# Fitting an antibody to a charged loop on an S100 protein

How do you grip a surface that water already suits? This site, on an S100-A14-like protein from Mormyridae, is a loop of mixed charge flanked by largely polar helices. An antibody Fv must replace the water it displaces with well-placed charges, hydrogen bonds and close packing.

Target (possibly one domain of the protein): MAEKVSDLEKAINTLVTEFHKAGGENSKGLNTDQFKNLLSAQLPTLAKSSGGEQGLSTMLQTMGVKDGEEISFSSFWKLIQTQASNLFDQMSPKTTKCTCVVF

Starting Fv: VH: QVKLVESGGGVVQPGRSLRLSCEASGFTSKKGSTHWVRQAPGKGLEWVAVIWLSLGLIYYADSVKGRFTISRDNSKNTVFMQMDSLRAEDTAVYYCHREVYINNKLYDYWGQGTLVTVSS VL: DIQMTQSPSTLSASVGDRVTITCRASQFIFDEVAWYQQKPGKAPKLLIYKASNLASGVPSRFSGSGSETHFTLTISSLQPDDVATYYCQEDYKSPYTFGQGTKVEIK

A model of the two together, with the target as the first chain:
């Protein structure tokens, strides 16, 4: 029986567990196909806006992932941090742009 | 033994073209990235371009974009850089630099460099 | 483009001294910095990648640290073999910009 956890604790746990699930038996990270599957399943809005070769290229660069390098959790976290920062900026009361953040 | 060899350097007039080759030997993997890095005489390093060998992604420095084109022949493990519309400021030693991940560690390999001189 | 500014341009120290070279990025680049050593007439050699990972075959007296926009390369005890020019490079977004270099000399 799991103990009750806060919403933020649940969110962190979900990020970690979904990353691990996407990697299957590989404890070190994701290959590109596993990453694409994770996006489609868990971040579908981001997957739609990042589809195609250019969108994948942009996400790999954001994560600092090079050719032949597995996508580590720390690399994945760079993508999450960028998305969270963008969302924070778009929710700012000081913004004069009518921009809706879509993941 | 792993080795990178650049070739194709030489002396040319402005506006002319050269093609550089980076031939890799002793590599069994066609994965990783190959960069071109140049160094003008007495100056620092300047990154020029890269190809990601398994994903096919290619990026260029703004100073060469539209003039230089990377291509490859994976059957010979060779990366090429076609340099068109050469300018005096392209004068440099050009290195090929290959990065390879093995067991999640990064290994880097450099050729000896090939000199390109563009004289007006 | 991301600008990488190294300091100092030239550094003179004694054998055994602790040497620190700094590199500042014009933008936030997480840990996406590499450090290279270049001796006269030779190709560069990778020392550090992703800010703090020691490359294979590099002596343990070399270390890297930093994140975001401020990065350091440290040589804990300078040796004669360490006389070279050192470059940082961001490899976060193309173009992957080098710093201008730091020449290290023995007094």
């Amino acid at each position: 029986m799991a103990e009750k956890v806060s919403d933020l604790e649940k969110a962190i746990n979900t990020l970690v567990t979904e990353f691990h699930k996407a990697g299957g038996e590989n404890s070190k990270g994701l290959n590109t196909d596993q990453f694409k599957n994770l996006l489609s399943a868990q971040l579908p809005t981001l997957a739609k806006s990042s589809g195609g070769e250019q969108g994948l290229s942009t996400m790999l660069q954001t994560m600092g992932v090079k050719d032949g390098e597995e996508i580590s959790f720390s690399s994945f976290w760079k993508l999450i941090q960028t998305q969270a920062s963008n969302l924070f900026d778009q929710m700012s009361p000081k913004t004069t742009k009518c921009t809706c953040v879509v993941f | 033994q792993v080795k990178l060899v650049e070739s194709g350097g030489g002396v040319v007039q402005p506006g002319r073209s050269l093609r550089l080759s980076c031939e890799a030997s002793g590599f069994t993997s066609k994965k990783g990235s190959t960069h071109w890095v140049r160094q003008a005489p007495g100056k620092g390093l300047e990154w020029v371009a890269v190809i990601w060998l398994s994903l096919g992604l290619i990026y260029y420095a703004d100073s060469v974009k539209g003039r230089f084109t990377i291509s490859r022949d994976n059957s010979k493990n060779t990366v090429f850089m076609q340099m068109d519309s050469l300018r005096a400021e392209d004068t440099a030693v050009y290195y090929c630099h290959r990065e390879v991940y093995i067991n999640n560690k990064l290994y880097d390999y450099w050729g000896q460099g090939t000199l390109v001189t563009v004289s007006s | 483009d991301i600008q990488m500014t190294q300091s100092p341009s030239t550094l003179s120290a004694s054998v055994g001294d602790r040497v620190t070279i700094t590199c500042r990025a014009s933008q936030f680049i997480f840990d996406e910095v590499a450090w290279y050593q270049q001796k006269p007439g030779k190709a560069p050699k990778l020392l550090i990648y992703k800010a703090s990972n020691l490359a294979s075959g590099v002596p343990s007296r070399f270390s890297g640290s930093g994140s975001e926009t401020h990065f350091t390369l440290t040589i804990s005890s300078l040796q004669p073999d360490d006389v070279a020019t050192y470059y940082c490079q961001e490899d976060y977004k193309s173009p992957y910009t080098f710093g201008q270099g730091t020449k290290v000399e023995i007094k």

Every structure and binding outcome here is computed, not measured. H: and L: mark the antibody's heavy and light chains, each numbered sequentially, and unprefixed residues belong to the target. Each design is built from, and compared with, the best so far, called the reference.

## Around the loop, G64 to E70, and its neighboring helices

Is H:L55I, in CDR-H2, deleterious to binding?

Result: Yes, it is predicted to be deleterious. The leucine only grazes L60 and D67. With isoleucine, no reliable pose emerges, so the cause is uncertain.

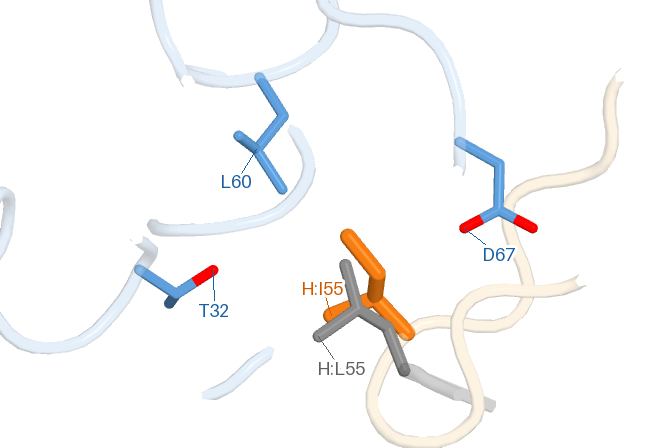
H:L55I near T32, L60 and D67, with the old side chain gray, the new one orange and target residues blue. Dashes in these pictures mark polar contacts in a single prediction; only those that persist from model to model count as bonds in the text.

Is the pair L:F28Y and L:D91Y harmful or helpful?

Result: Harmful, the prediction suggests. L:F28 only brushes Q81, while L:D91 lies against K66 and hydrogen-bonds to it through its own backbone. Losing an acid beside this lysine may hurt, but the modelled complex is too uncertain to tell.

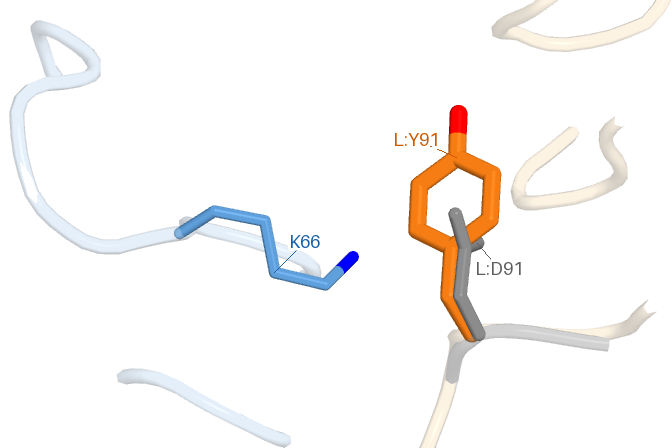
L:D91Y beside K66, laid onto the reference pose.

Would the antibody bind better or worse after H:S54V and H:L55F?

Result: Worse, by prediction. H:S54 hydrogen-bonds to D67 through both backbone and side chain, and valine lacks the hydroxyl. With no dependable pose and a larger neighbor at H:55, that explanation remains tentative.

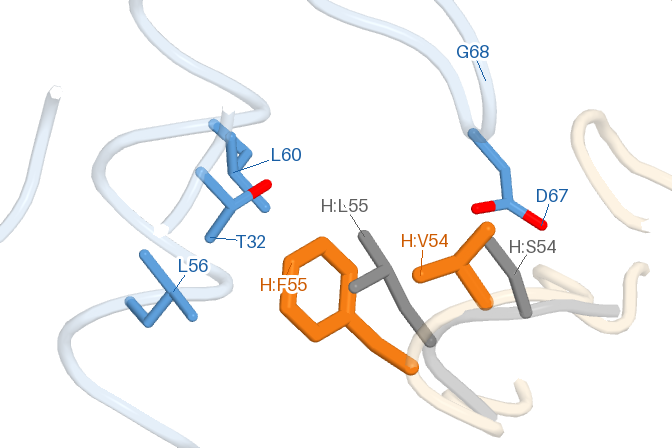
H:S54V and H:L55F near L56, L60 and D67, laid onto the reference pose.

Where does a design with H:G32L and L:F30Y land relative to the reference?

Result: Below it in predicted binding. H:G32 sits at the edge of D67, and L:F30 rests on K78 and Q81. Both changes add bulk, but neither can be placed with confidence.

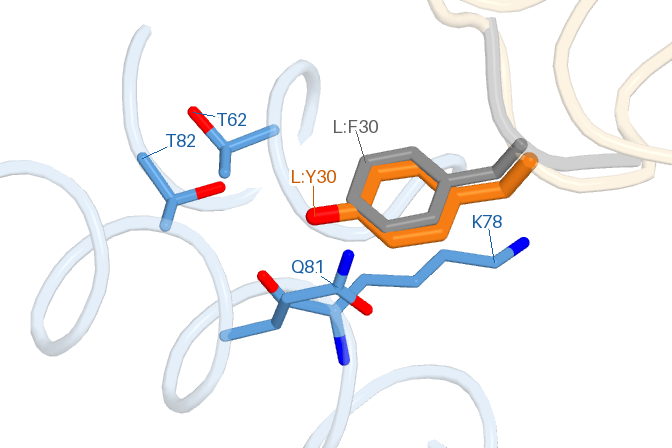
L:F30Y near K78, Q81 and T82, laid onto the reference pose.

Does L:F30Y alone make the association less stable?

Result: Yes, it is predicted to become less stable. One added hydroxyl on the ring facing K78 and Q81 is thus enough for a setback, though no trustworthy pose shows why.

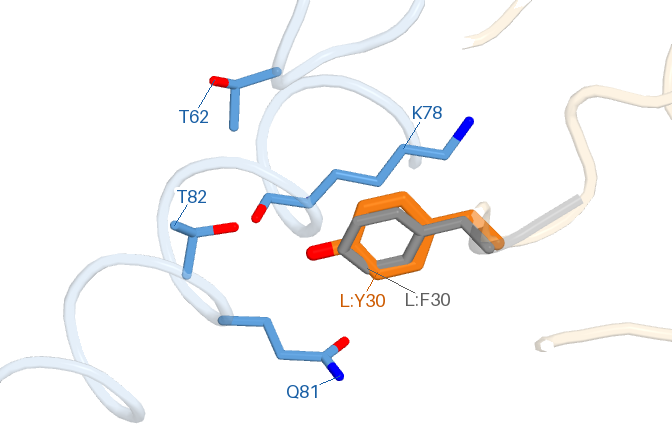
L:F30Y alone by K78, Q81 and T82, overlaid on the reference pose.

If you tried H:L55Q with L:Y92S, what would you anticipate?

Result: A predicted decline. A leucine near L60 turns polar, and the ring covering T62 disappears. Lost nonpolar contact is a plausible cause, but the binding geometry is unresolved.

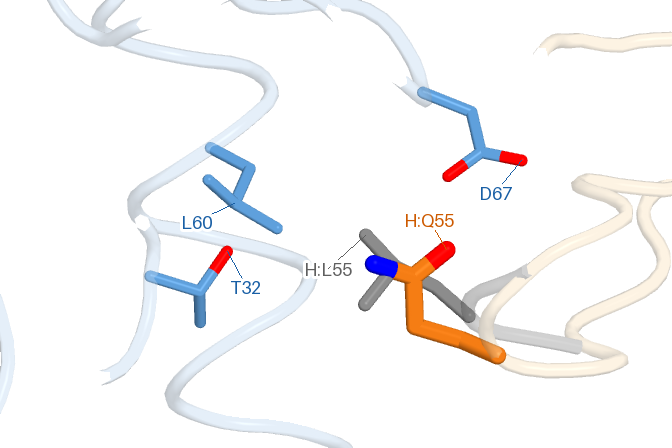
H:L55Q near L60 and D67, laid onto the reference pose.

Are H:W52D and H:S54M together deleterious?

Result: Yes, according to the prediction. The tryptophan spans L60, K66 and D67. Aspartate would shrink that cover and could repel D67, while methionine removes the serine hydroxyl. No firm pose tests either idea.

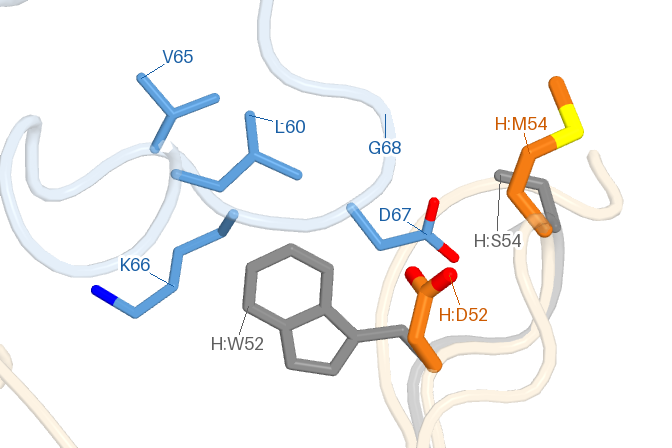
H:W52D and H:S54M by L60, K66 and D67, laid onto the reference pose.

Is L:K50Q with L:S94Q harmful or helpful?

Result: Harmful, as modelled. L:K50, in CDR-L2, bonds to the G64 backbone and forms a salt bridge with E69, despite the like charge of K78 nearby. L:S94 skims Q61. Losing the bridge may outweigh any relief from repulsion, though the new pose is unreliable.

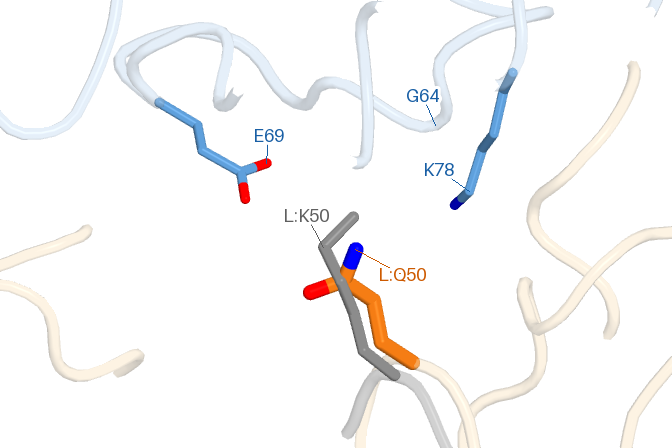
L:K50Q near G64, E69 and K78.

## The helix face at S57, Q61 and T62

Would binding be better or worse after H:L55I and L:Y92Q?

Result: Predicted to be worse. The pair removes the ring on T62 and yields no convincing pose. Since H:L55I already fares worse alone, this says little about L:Y92.

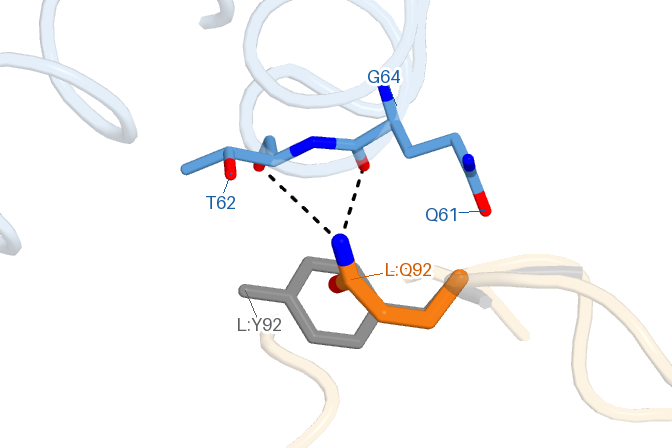
L:Y92Q near Q61, T62 and G64.

Where does H:Y59N land relative to the reference?

Result: Below it, in the prediction. This CDR-H2 tyrosine hydrogen-bonds to S57 and leans on Q61. Asparagine is probably too short to do both, although its placement is uncertain.

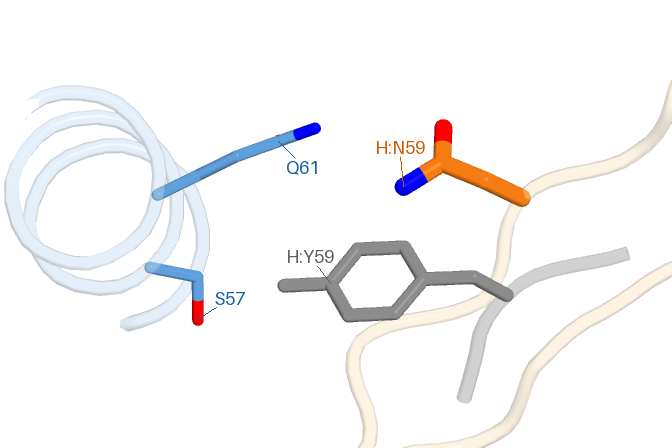
H:Y59N beside S57 and Q61.

## The loop's K66 and D67, and the helices alongside

Do H:S33H and H:Y101F make the association less stable?

Result: No, it is predicted to become more stable, and this design becomes the reference. H:S33 has no lasting contact, whereas histidine packs against K66 and D67 and bonds to the D67 backbone. In CDR-H3, phenylalanine keeps the tyrosine's contacts with K66 and E69.

Around them, H:E99 gains a salt bridge to K66, H:W52 trades K66 for Q61, and L:D91 loses its backbone bond. L:K50 also no longer sits close to K78. A better-enclosed loop may explain the gain, but neither change is tested alone.

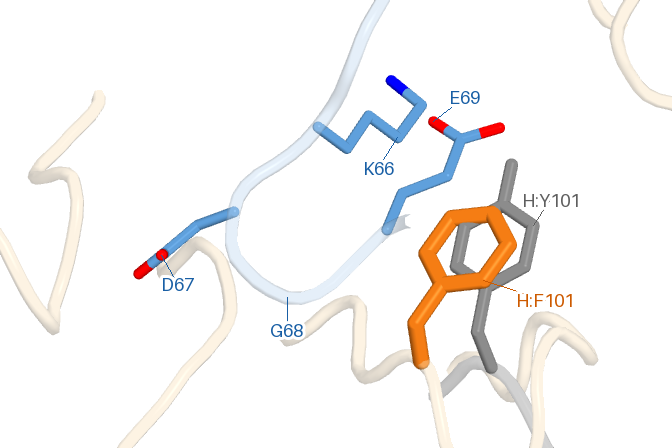
H:Y101F beside K66, D67, G68 and E69.

If you tried L:K93R and L:S94A in CDR-L3, what would you anticipate?

Result: A predicted improvement, so both carry into a new reference. The lysine makes no steady contact, but arginine, with its broad donor group, hydrogen-bonds to T62. Where serine only skims Q61, alanine bonds to it through the backbone. Either new bond could contribute.

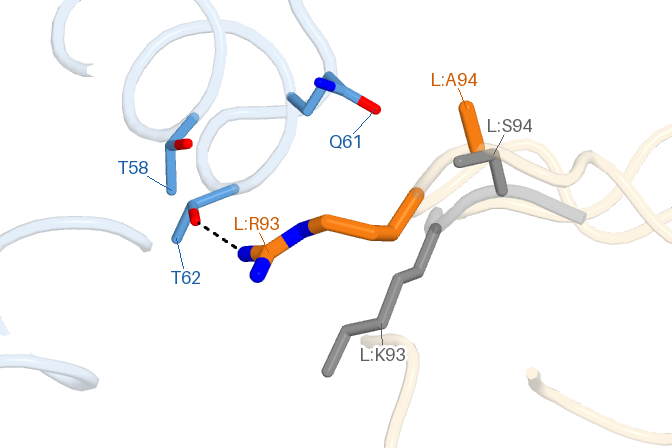
L:K93R and L:S94A near T58, Q61 and T62.

Is H:F101Y with L:E32D deleterious?

Result: Yes, and the predicted loss is large. The restored tyrosine still touches K66 and E69. The shorter acid at L:32 keeps the salt bridge to K78 but loses glutamate's packing and hydrogen bond at G64. H:E99 also loses its bridge to K66, and L:K50 again lies near K78. These shifts seem to outweigh new contacts at Q61 and T62, though the blame cannot be divided between the changes.

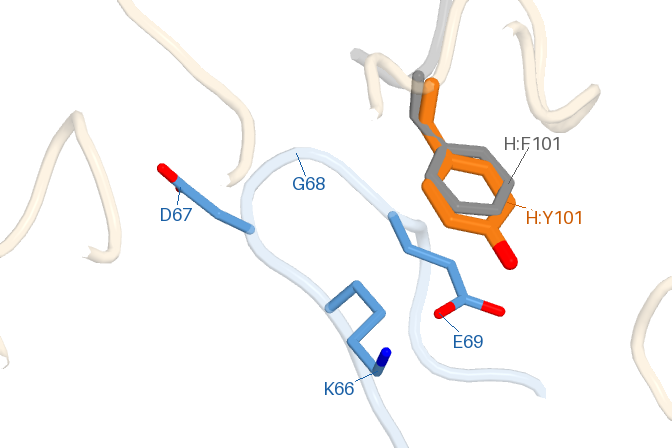
H:F101Y beside K66, D67, G68 and E69.

Is H:K31P with L:D91Y harmful or helpful?

Result: Harmful, by prediction. Proline keeps the lysine's contact with G68 and adds D67. L:D91 forms a salt bridge with K66 in this reference, and tyrosine merely packs against G64 and K66. Both designs containing L:D91Y fare worse, which suggests the charge matters without isolating it.

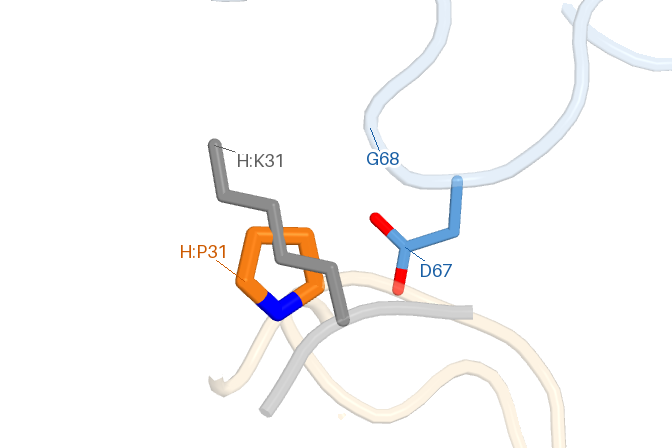
H:K31P next to D67 and G68.

Would the current reference bind better or worse after L:F30Y?

Result: Worse again, in the prediction. Tyrosine retains the packing on K78 and Q81 and adds a hydrogen bond to T82, while H:W52 loses contact with D67. The local contacts do not explain the decline. Perhaps the new bond fails to repay the hydroxyl's loss of water.

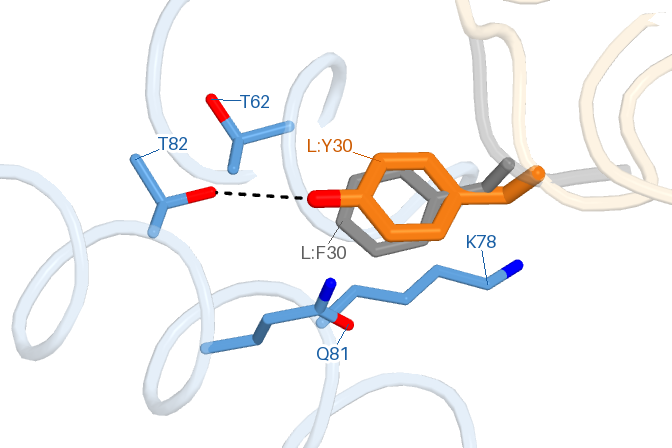
L:F30Y near T62, K78, Q81 and T82.

Where does a design with H:G32L and L:Y96H land?

Result: Below the reference in predicted binding. Glycine's backbone bond to D67 gives way to leucine packing, and histidine hardly reaches Q61, to which tyrosine hydrogen-bonds. H:H33 loses K66 and its bond to the D67 backbone, bonding through its own backbone instead. A side chain at H:32 may disturb how CDR-H1 meets the loop.

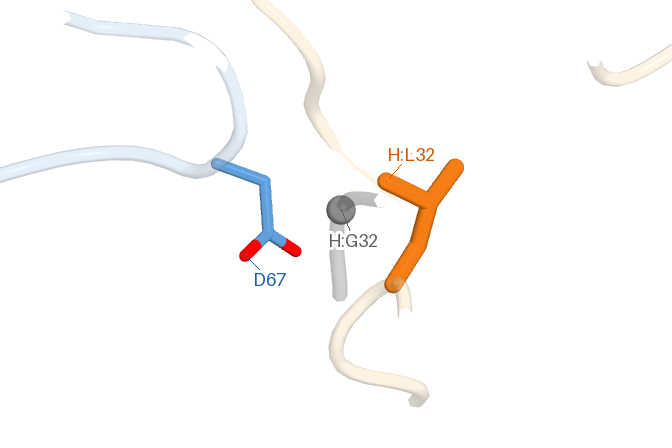
H:G32L beside D67.

Do H:G32K and H:L53N make the association less stable?

Result: Yes, less stable as computed. Both original residues bond to D67 through their backbones. Lysine only grazes it, despite their opposite charges, and asparagine makes no lasting contact. H:F101 gains a backbone bond to D67, but H:H33 rearranges as it does with leucine at H:32, again hinting that glycine fits best.

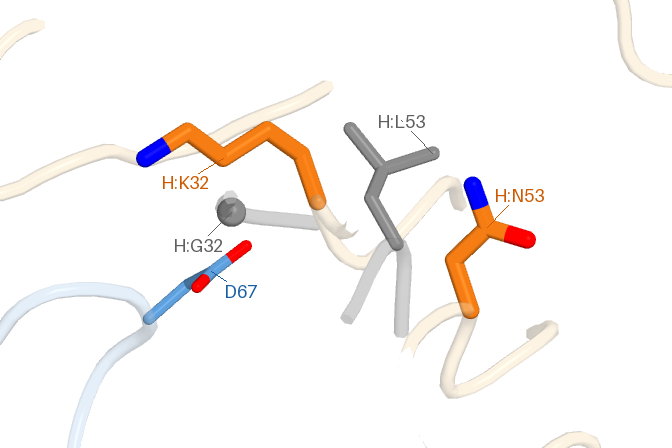
H:G32K and H:L53N around D67.

## The helix at E53 to S57

If you tried H:L57V in CDR-H2, what would you anticipate?

Result: A predicted improvement, and the change is kept. Leucine packs against E53 and S57, and valine adds Q54. H:W52 now reaches S57, and H:L55 reaches E53 and S57. The shorter side chain may let CDR-H2 settle closer to the helix.

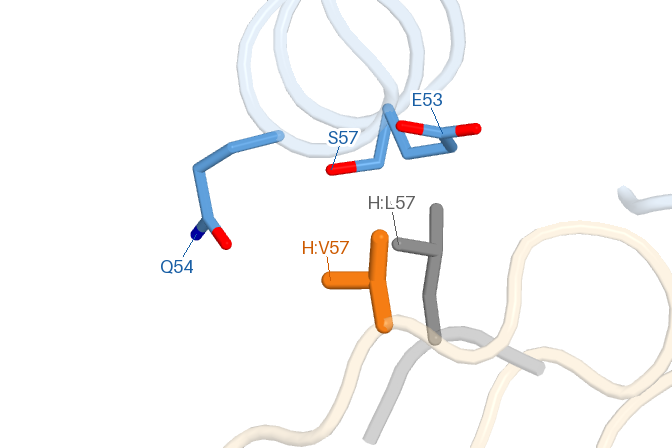
H:L57V against E53, Q54 and S57.

## What the target wants

The best design overall carries H:S33H, H:L57V, H:Y101F, L:K93R and L:S94A. It is predicted to bind far better than the start, with a confidently modelled interface.

Final Fv: VH: QVKLVESGGGVVQPGRSLRLSCEASGFTSKKGHTHWVRQAPGKGLEWVAVIWLSLGVIYYADSVKGRFTISRDNSKNTVFMQMDSLRAEDTAVYYCHREVFINNKLYDYWGQGTLVTVSS VL: DIQMTQSPSTLSASVGDRVTITCRASQFIFDEVAWYQQKPGKAPKLLIYKASNLASGVPSRFSGSGSETHFTLTISSLQPDDVATYYCQEDYRAPYTFGQGTKVEIK

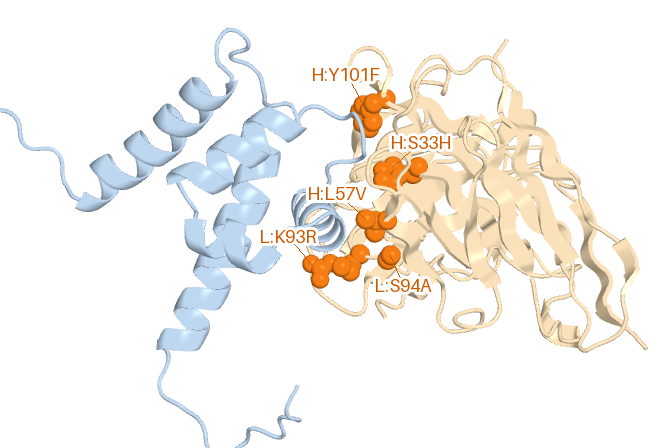
The whole final complex, with the target pale blue, the antibody pale orange and side chains that differ from the start as orange spheres.

At the loop, the predictions favor acids at H:99 and L:91 for K66, with histidine at H:33 and phenylalanine at H:101 packed around it. D67 takes hydrogen bonds from H:G32, H:H33 and H:S54. L:K50 pairs with E69, while L:E32 is long enough to reach both G64 and K78.

On the helix from E53 to T62, they favor aromatics at H:52, H:59, L:92 and L:96, leucine at H:55 and compact valine at H:57. Arginine at L:93 and alanine at L:94 add hydrogen bonds. Opposite K78 and Q81, they favor phenylalanine at L:30, with L:D31 supplying another negative charge.

The clearest changes to avoid, each tested alone, are L:F30Y, H:L55I and H:Y59N. Paired changes also caution against enlarging H:G32, shortening L:E32, or removing the charge of L:D91 or L:K50.